# A Two-Helix Minibinder on a Secreted Microvirga Protein

## The surface under the binder

Q: What does the binder cover?

A: The target is a secreted protein from Microvirga. The covered surface combines part of a helix, two strands and several loops. It is rich in proline and aromatic residues, with acidic residues spread among them, so it offers both greasy contacts and negative charge. The binder is a 69-residue chain with two helices joined by a very acidic linker.

Target sequence: MPRSKFFFCLAVLTILPVSARADFWTENGCNLDKPQPLFKNAGFRLDPKKGTAQETLKLSDGVTLRLEQSQCEYQTRTYTFILKEAPGDMDQVGWQYRKAVELLTLLESRSTPKLKFSDEKKALTSYARLVADPKPEVEINVTPPDAETPELITVADQVGQQDTRILVKIWSGPY

Starting binder sequence: NSDKRRKRIIKMIEKMLEHILKLRKRILKKSKDSDDDDDDDDDSDEFLMDRLKRLLKFLPFAIAQLANN

Computed backbone of the complex, before any changes:
């Protein structure tokens, strides 16, 4: 008669996924969790090792947006607008700022859910009007008067042979 | 109203200082421990320093808001 080996202590396999993926936000003790998608159907991809997220959205014929999000204590959103046609006014002072305001307005009209950049556009427009030679990559204060969270914005351009890019970077925090 | 706005700005400054001190502690800890371990020091040190530098850039704006009452 085969003796039952009833005491096979094989309880074993029920505990396996205890090593939840250590991710950037947990490992760094971030106040913010991982970024969430800003857009519907924009190919959201998370990189939990680097703590970044990316989305890509076609805004119009010849205009594509790449968004990168990064956050821990503060949030960084980098809006890279990729233009197949070079802007016609690139020889004029402040062209990057005028184009950034146009592109943010285009993004407002095409985003789902709707985004609003009223304060950002106002700050960019004011800077470009008040400064005789507005330079790219200047940090501009966007912070609304009653906000508990400061916000800064920069505008940069990358003029290449295949496209022209406008980079709008927004920092807000800490949270 | 003025008191409430002032209190919100003070809380924002306190939060910034808390994060700055937390990051400073982590940077100092890594520099003391990582003399032997230089594996991830490029990404970690640069990343922590960039976060600290950004928080230090926010602080003057918050102080200016407080000074303007």
């Amino acid at each position: 008669m085969p003796r039952s080996k009833f005491f096979f202590c094989l309880a074993v396999l029920t505990i396996l996924p205890v090593s939840a993926r250590a991710d950037f936000w947990t490992e760094n003790g971030c106040n913010l969790d991982k970024p969430q998608p800003l857009f519907k159907n924009a190919g959201f991809r998370l990189d939990p090792k680097k703590g970044t997220a990316q989305e890509t959205l076609k805004l119009s014929d010849g205009v594509t947006l790449r968004l990168e999000q990064s956050q821990c204590e503060y949030q960084t959103r980098t809006y890279t607008f990729i233009l197949k046609e070079a802007p016609g006014d690139m020889d004029q002072v402040g062209w990057q700022y005028r184009k950034a305001v146009e592109l943010l307005t285009l993004l407002e009209s095409r985003s789902t859910p709707k985004l609003k950049f009223s304060d950002e556009k106002k700050a960019l427009t004011s800077y470009a009007r008040l400064v005789a030679d507005p330079k790219p990559e200047v940090e501009i204060n966007v912070t609304p008067p009653d906000a508990e969270t400061p916000e800064l914005i920069t505008v940069a351009d990358q003029v290449g042979q295949q496209d022209t890019r406008i980079l709008v970077k927004i920092w807000s925090g800490p949270y | 109203n003025s008191d409430k706005r002032r209190k919100r700005i003070i809380k924002m400054i306190e939060k910034m200082l808390e994060h700055i001190l937390k990051l400073r502690k982590r940077i100092l800890k890594k520099s003391k421990d990582s003399d032997d371990d230089d594996d991830d020091d490029d990404d970690s040190d640069e990343f922590l320093m960039d976060r600290l530098k950004r928080l230090l850039k926010f602080l003057p704006f918050a102080i200016a808001q407080l000074a303007n009452n």

Q: How does the starting design sit there?

A: Helix 1 of the binder runs along target residues E148, T149, P150 and P174, and reaches N28 through R26. Helix 2 places F58 against P150, L152 and W171, while R51, R54 and K57 face the acidic residues E73 and E139. Every structure and outcome here is a computer model's prediction, and no experiment has checked any of them. "The parent" is the best design so far, and a mutation is carried forward only if its variant improves on it.

## Helix 2 along the strands

Q: What does K57R do, in the middle of helix 2?

A: The modelled interface stays level, so the parent keeps K57. The lysine forms a salt bridge with the target's E139. R57 forms the same salt bridge and also rests against E139. Both side chains are positively charged, which probably explains why the swap matters so little.

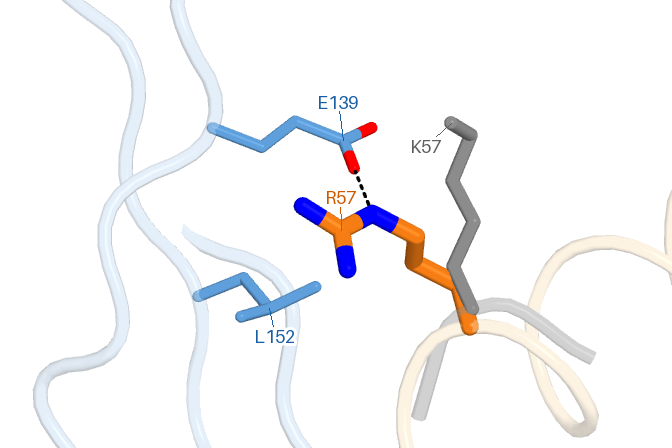
Close-up of K57R beside target residues E139 and L152, with the old side chain gray, the new one orange and the target blue. Each close-up shows one of several predicted models, with close polar atoms joined by dashes; the text follows the consensus of the predictions, so the two can differ.

Q: What follows from L55Y together with F58R, both on helix 2?

A: The modelled interface deteriorates, and the parent stands. L55 touches Y74 and P174, and F58 covers P150, L152, W171 and S172. With both replaced, the model no longer places the binder with confidence. A likely factor is the charge that R58 brings to a largely greasy spot, but the pair does not show which mutation does the harm.

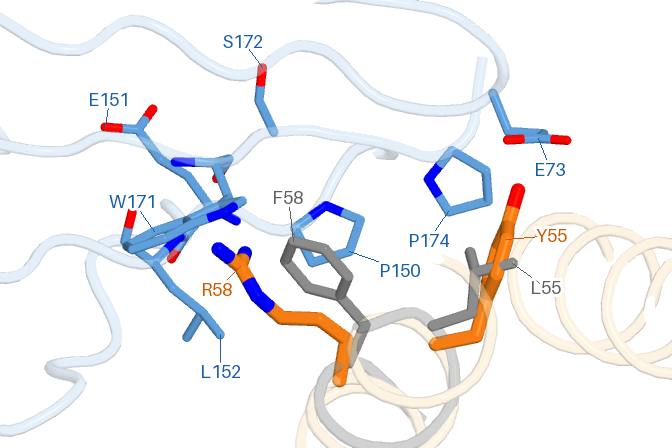
F58R and L55Y laid onto the earlier design's pose, near P150, L152, W171 and P174.

Q: And F58M, alone at that same position?

A: The modelled interface improves, and M58 joins the parent. The methionine keeps P150, W171 and S172, gives up L152 and touches G173. Elsewhere, I9 now meets E148, and Q65 hydrogen-bonds to the backbone of P144 and A147. Perhaps a flexible, greasy side chain settles here more easily than a rigid ring.

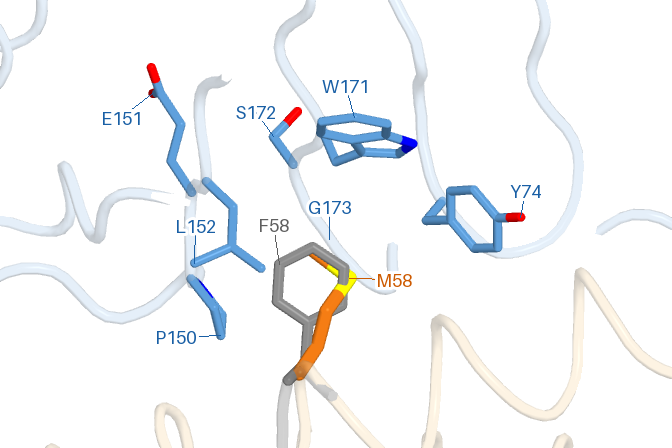
Close-up of F58M near Y74, P150, L152, W171 and G173.

## Both helices around P174 and W171

Q: How does the parent take M16I on helix 1 with R54D on helix 2?

A: This variant becomes the new parent, because its modelled interface improves. I16 still rests against P174. R54 had touched Y74 and W171 and paired with E139; D54 loses that salt bridge but hydrogen-bonds to both Y74 and W171. The whole pose also shifts, with H19 and L55 gaining P174 while R8 loses its salt bridge with E148. A short polar side chain may suit the space beside the two aromatic residues, though the gain belongs to the pair.

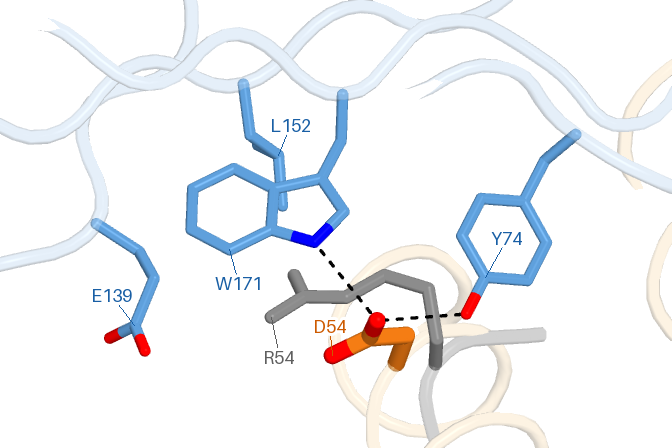
Close-up of R54D near Y74, E139, L152 and W171.

Q: What comes of S2R, near the start of helix 1, with F61V on helix 2?

A: The modelled interface improves again, and both mutations are kept. Position 2 has no steady target contact before or after. V61 gives up E139 but still covers N141 and L152. A smaller greasy side chain seems to be enough there, although the pair does not reveal which mutation helps.

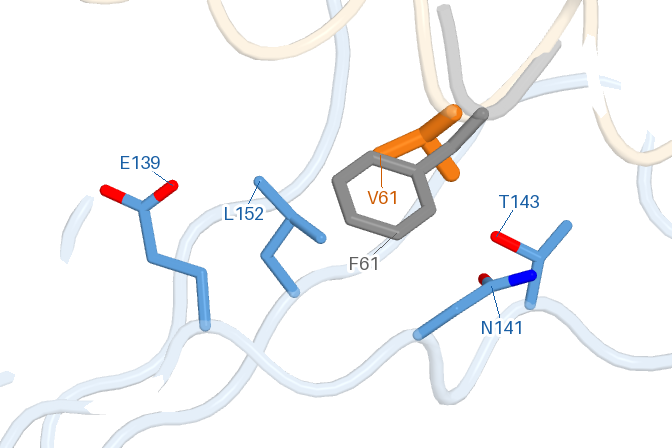
Close-up of F61V near E139, N141, T143 and L152.

Q: What do I16Y and R26L do, both on helix 1?

A: The modelled interface deteriorates sharply, so I16 and R26 remain. Y16 keeps P150 and P174 and even adds a hydrogen bond to the backbone of G173. R26 had hydrogen-bonded to N28, both side chain and backbone, whereas L26 has only a faint contact with it. Leucine's side chain cannot form hydrogen bonds, which may be part of the cost, but the two mutations are not separated.

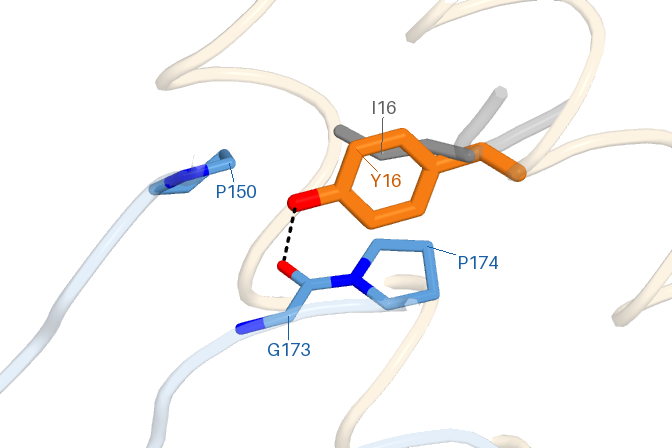
Close-up of I16Y near P150, G173 and P174.

Q: What is the effect of M12Y on helix 1 with R51K on helix 2?

A: Again there is a sharp deterioration in the modelled interface, and the parent is unchanged. Y12 keeps E148, T149 and P150 and adds G173 and P174. K51 holds the salt bridge with E73 and the contact with Y74 but loses C72. R8 trades its hydrogen bond to the backbone of P145 for a salt bridge with E148. These contacts do not explain so large a drop.

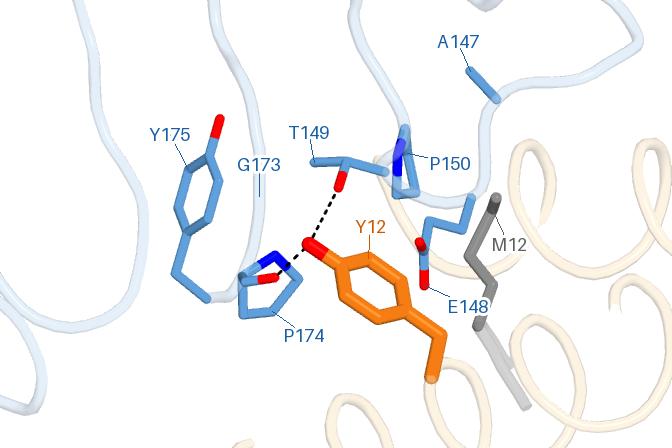
Close-up of M12Y near E148, T149, P150, G173 and P174.

## The start of helix 2, near F24 and N28

Q: What happens with L48R, near the start of helix 2?

A: The modelled interface deteriorates sharply, and L48 stays. Neither side chain has a steady target contact, yet the pose shifts: R8 loses the backbone of P145 and its contact with D146, and M12 loses E148. One inference is that L48 supports the binder's own packing, which a charged side chain would disturb.

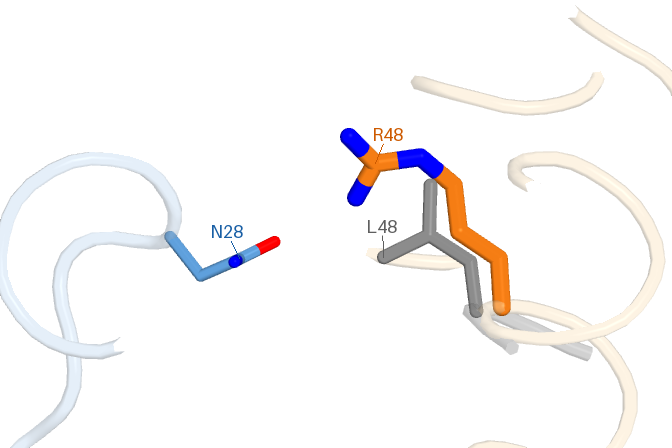
Close-up of L48R, with target residue N28.

Q: And F47N, one residue earlier?

A: Here the modelled interface improves, and N47 is carried forward. Both the phenylalanine and the asparagine touch F24. Meanwhile L23 comes to rest against E73, and R51 gains a hydrogen bond to N28. As the only mutation, F47N earns the credit; a large aromatic ring is apparently not needed beside F24.

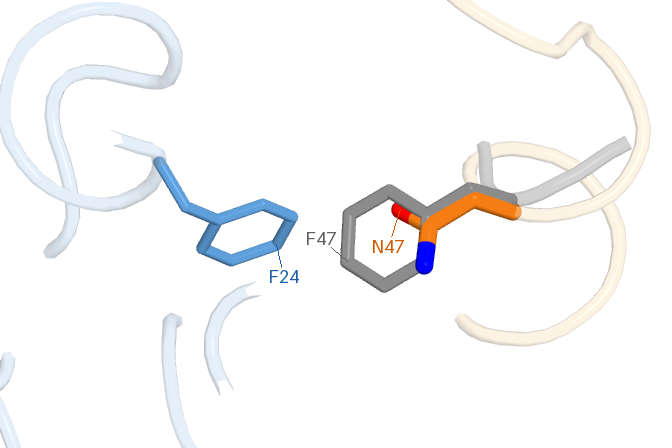
Close-up of F47N beside F24.

## From W171 to the T143–E148 loop

Q: What do D54A and Q65R do together on helix 2?

A: The modelled interface deteriorates, and the parent keeps D54 and Q65. A54 still touches Y74 but loses W171 and both hydrogen bonds, which alanine's side chain cannot make. R65 gains hydrogen bonds to the backbone of P145 and A147, the very groups R8 had been holding, and R8 turns to E148 instead. The new arginine may simply displace the old one, but the share of each mutation is unknown.

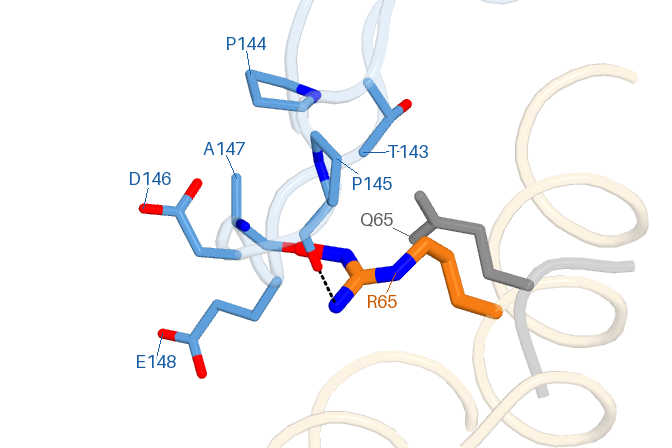
Close-up of Q65R near T143, P145, D146, A147 and E148.

Q: Does the newer parent, with N47 beside it, respond differently to L48R?

A: No: the modelled interface again deteriorates sharply, and L48 stays. The leucine has only a slight contact with N28, and the arginine has none that lasts. The pose shifts once more, and R8 loses the backbone of P145 and A147 as well as D146. The effect seems to come through the binder's overall placement, not through a lost contact at position 48.

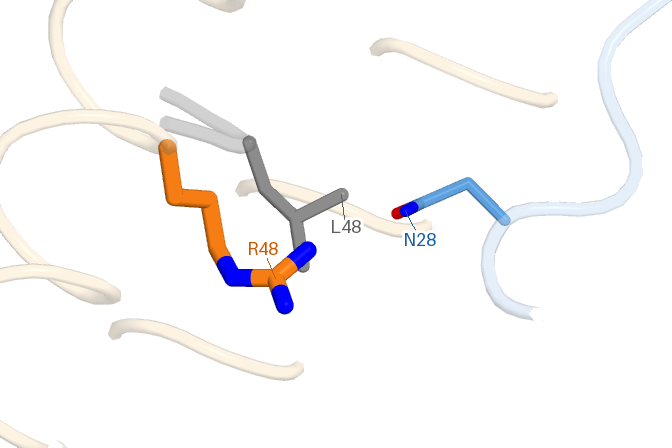
Close-up of L48R on the newer parent, with target residue N28.

Q: What about R8L and R26N on helix 1 with R51F and M58L on helix 2?

A: The modelled interface deteriorates sharply, and none of the four is kept. In the parent, R8 holds the backbone of P145 and A147, R26 holds N28, R51 pairs with E73, and M58 touches Y74, P150 and W171. The variant has no reliable placement, so no new contacts can be read. Three positive charges vanish from a binder facing an acidic surface, a plausible cause, but no single mutation can be blamed.

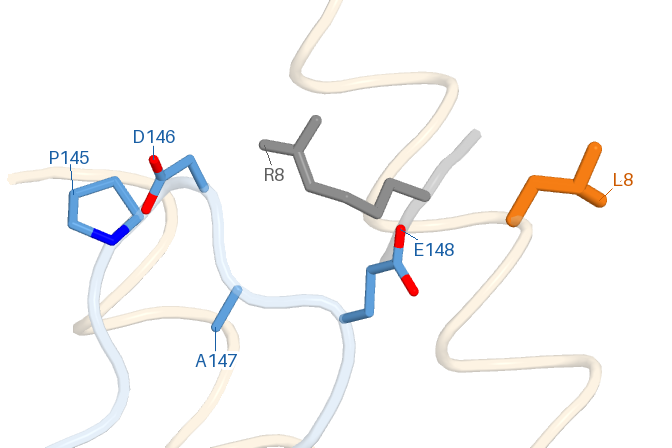
R8L laid onto the earlier design's pose, near P145, D146, A147 and E148.

Q: What do K15M and L23Q on helix 1 do with N47Y and L55F on helix 2?

A: The parent survives unchanged, as the modelled interface deteriorates sharply. K15 touches P174 and Y175, L23 touches E73, N47 touches F24, and L55 touches Y74 and P174. All four contacts become unreadable because the model finds no dependable placement. The contacts cannot say which mutation matters.

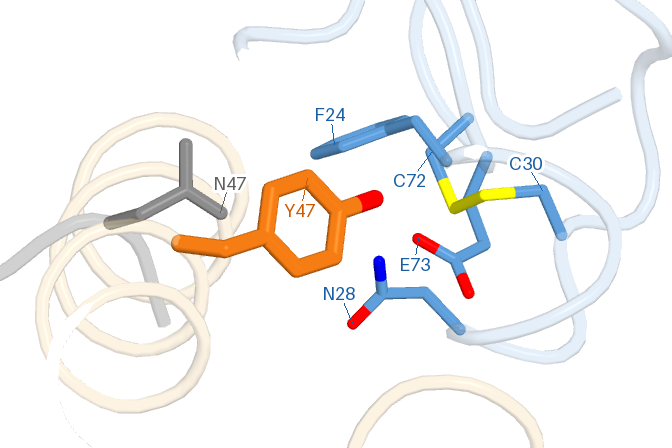
Close-up of N47Y near F24, N28, C72 and E73.

## Charge around E27, N28 and E73

Q: What is the result of R26K on helix 1 with S44K, D45I and I63L on helix 2?

A: The modelled interface improves, and all four mutations enter the parent. K26 keeps the hydrogen bond to the backbone of N28, though it loses the arginine's contacts with the N28 side chain. K44 forms a salt bridge with E27, where S44 had no steady contact. Positions 45 and 63 have none before or after. The new pairing of opposite charges is a reasonable explanation, but the four mutations share the gain.

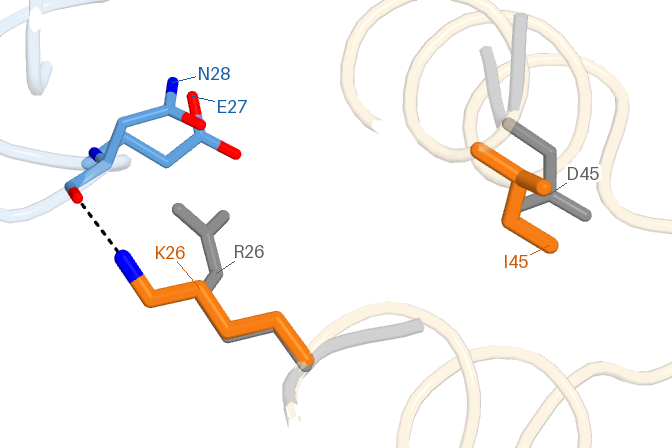
Close-up of R26K and D45I near E27 and N28.

Q: What do R51Y and Q65L do, both on helix 2?

A: The modelled interface deteriorates sharply, and R51 and Q65 stay. Y51 touches F24, Q71, C72 and Y74 and hydrogen-bonds to S70 and the backbone of Q71, but it loses the salt bridge with E73 and the hydrogen bond to N28. K22 and K26 now pair with E73 instead. L65 still touches T143. With so many contacts gained, the contacts alone do not account for the fall.

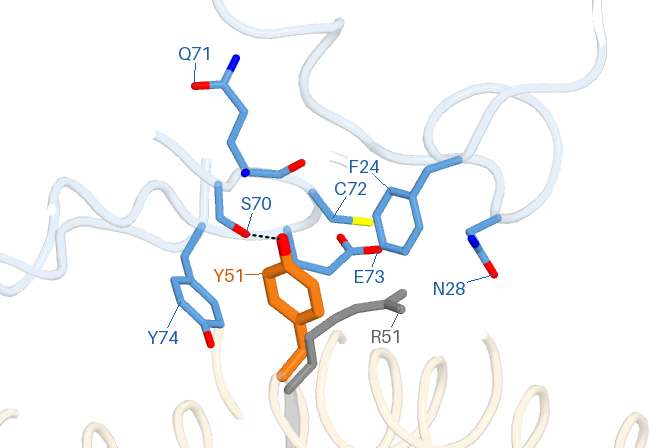
Close-up of R51Y near F24, N28, S70, Q71, E73 and Y74.

## Sides and tail of the binder

Q: How do E14K and L21R, both on helix 1, fare?

A: The modelled interface holds steady, so the parent keeps E14 and L21. Neither position has a steady target contact before or after, which fits the lack of change.

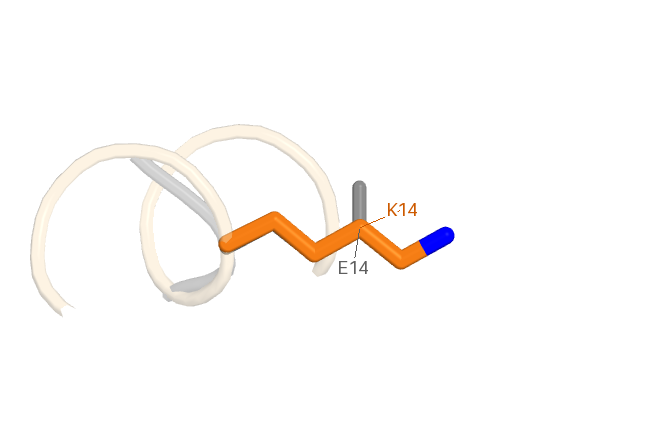
Close-up of E14K, with no target residue close enough to be drawn.

Q: And N68A with N69L, at the tail end of the chain?

A: Little changes in the modelled interface, and neither mutation is adopted. Both positions lack steady target contact throughout. R8 gains a salt bridge with D146, but this brings no clear benefit.

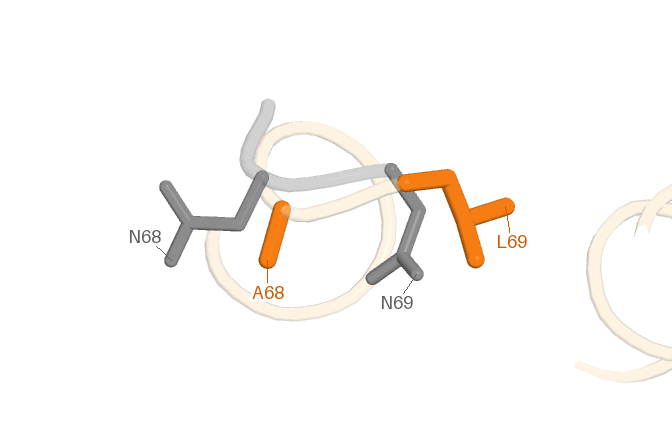
Close-up of N68A and N69L, with no target residue close enough to be drawn.

## The whole interface

Q: Which design comes out best?

A: It is the parent created by R26K, S44K, D45I and I63L, which also carries R2, I16, N47, D54, M58 and V61. Its modelled interface is far better than the starting design's, and the model places it with confidence.

Best binder sequence: NRDKRRKRIIKMIEKILEHILKLRKKILKKSKDSDDDDDDDDDKIENLMDRLKDLLKMLPVALAQLANN

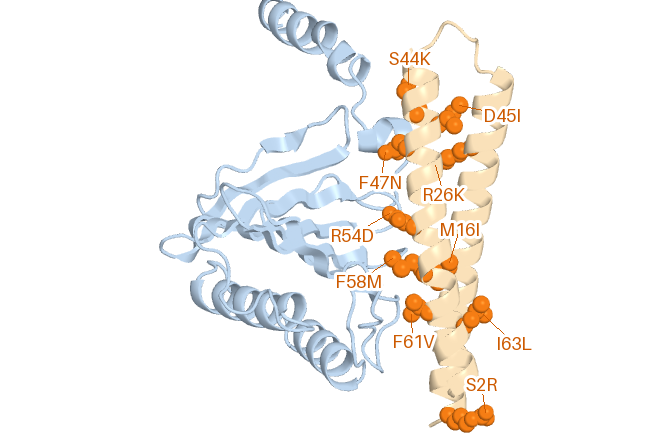
The whole final complex, target pale blue and binder pale orange, with side chains that differ from the start as orange spheres.

Q: What does this target want from a binder?

A: The predictions favor a greasy center with polar and positively charged contacts around it. Position 58 needs a greasy side chain against P150 and W171, and methionine beats phenylalanine there in a direct comparison. L55, V61, M12 and I16 fill out the greasy contacts. Tyrosine at 12, 16 or 55 appears only in variants that deteriorate, always with another mutation.

Around that center, K57 faces E139, and arginine serves equally well. R51 faces E73, and each variant replacing it does far worse, though never with that mutation alone. R8 holds the loop at P145 and A147. Position 26 seems to want a positive side chain near N28, and K44 can reach E27. D54 suits Y74 and W171, although it arrived with I16.

Asparagine is favored over phenylalanine at 47, and leucine should stay at 48, where arginine alone fails on two parents. The predictions also warn against counting contacts: tyrosines at 12 and 51 gain several in variants that do far worse. Whether any of these designs binds remains unknown.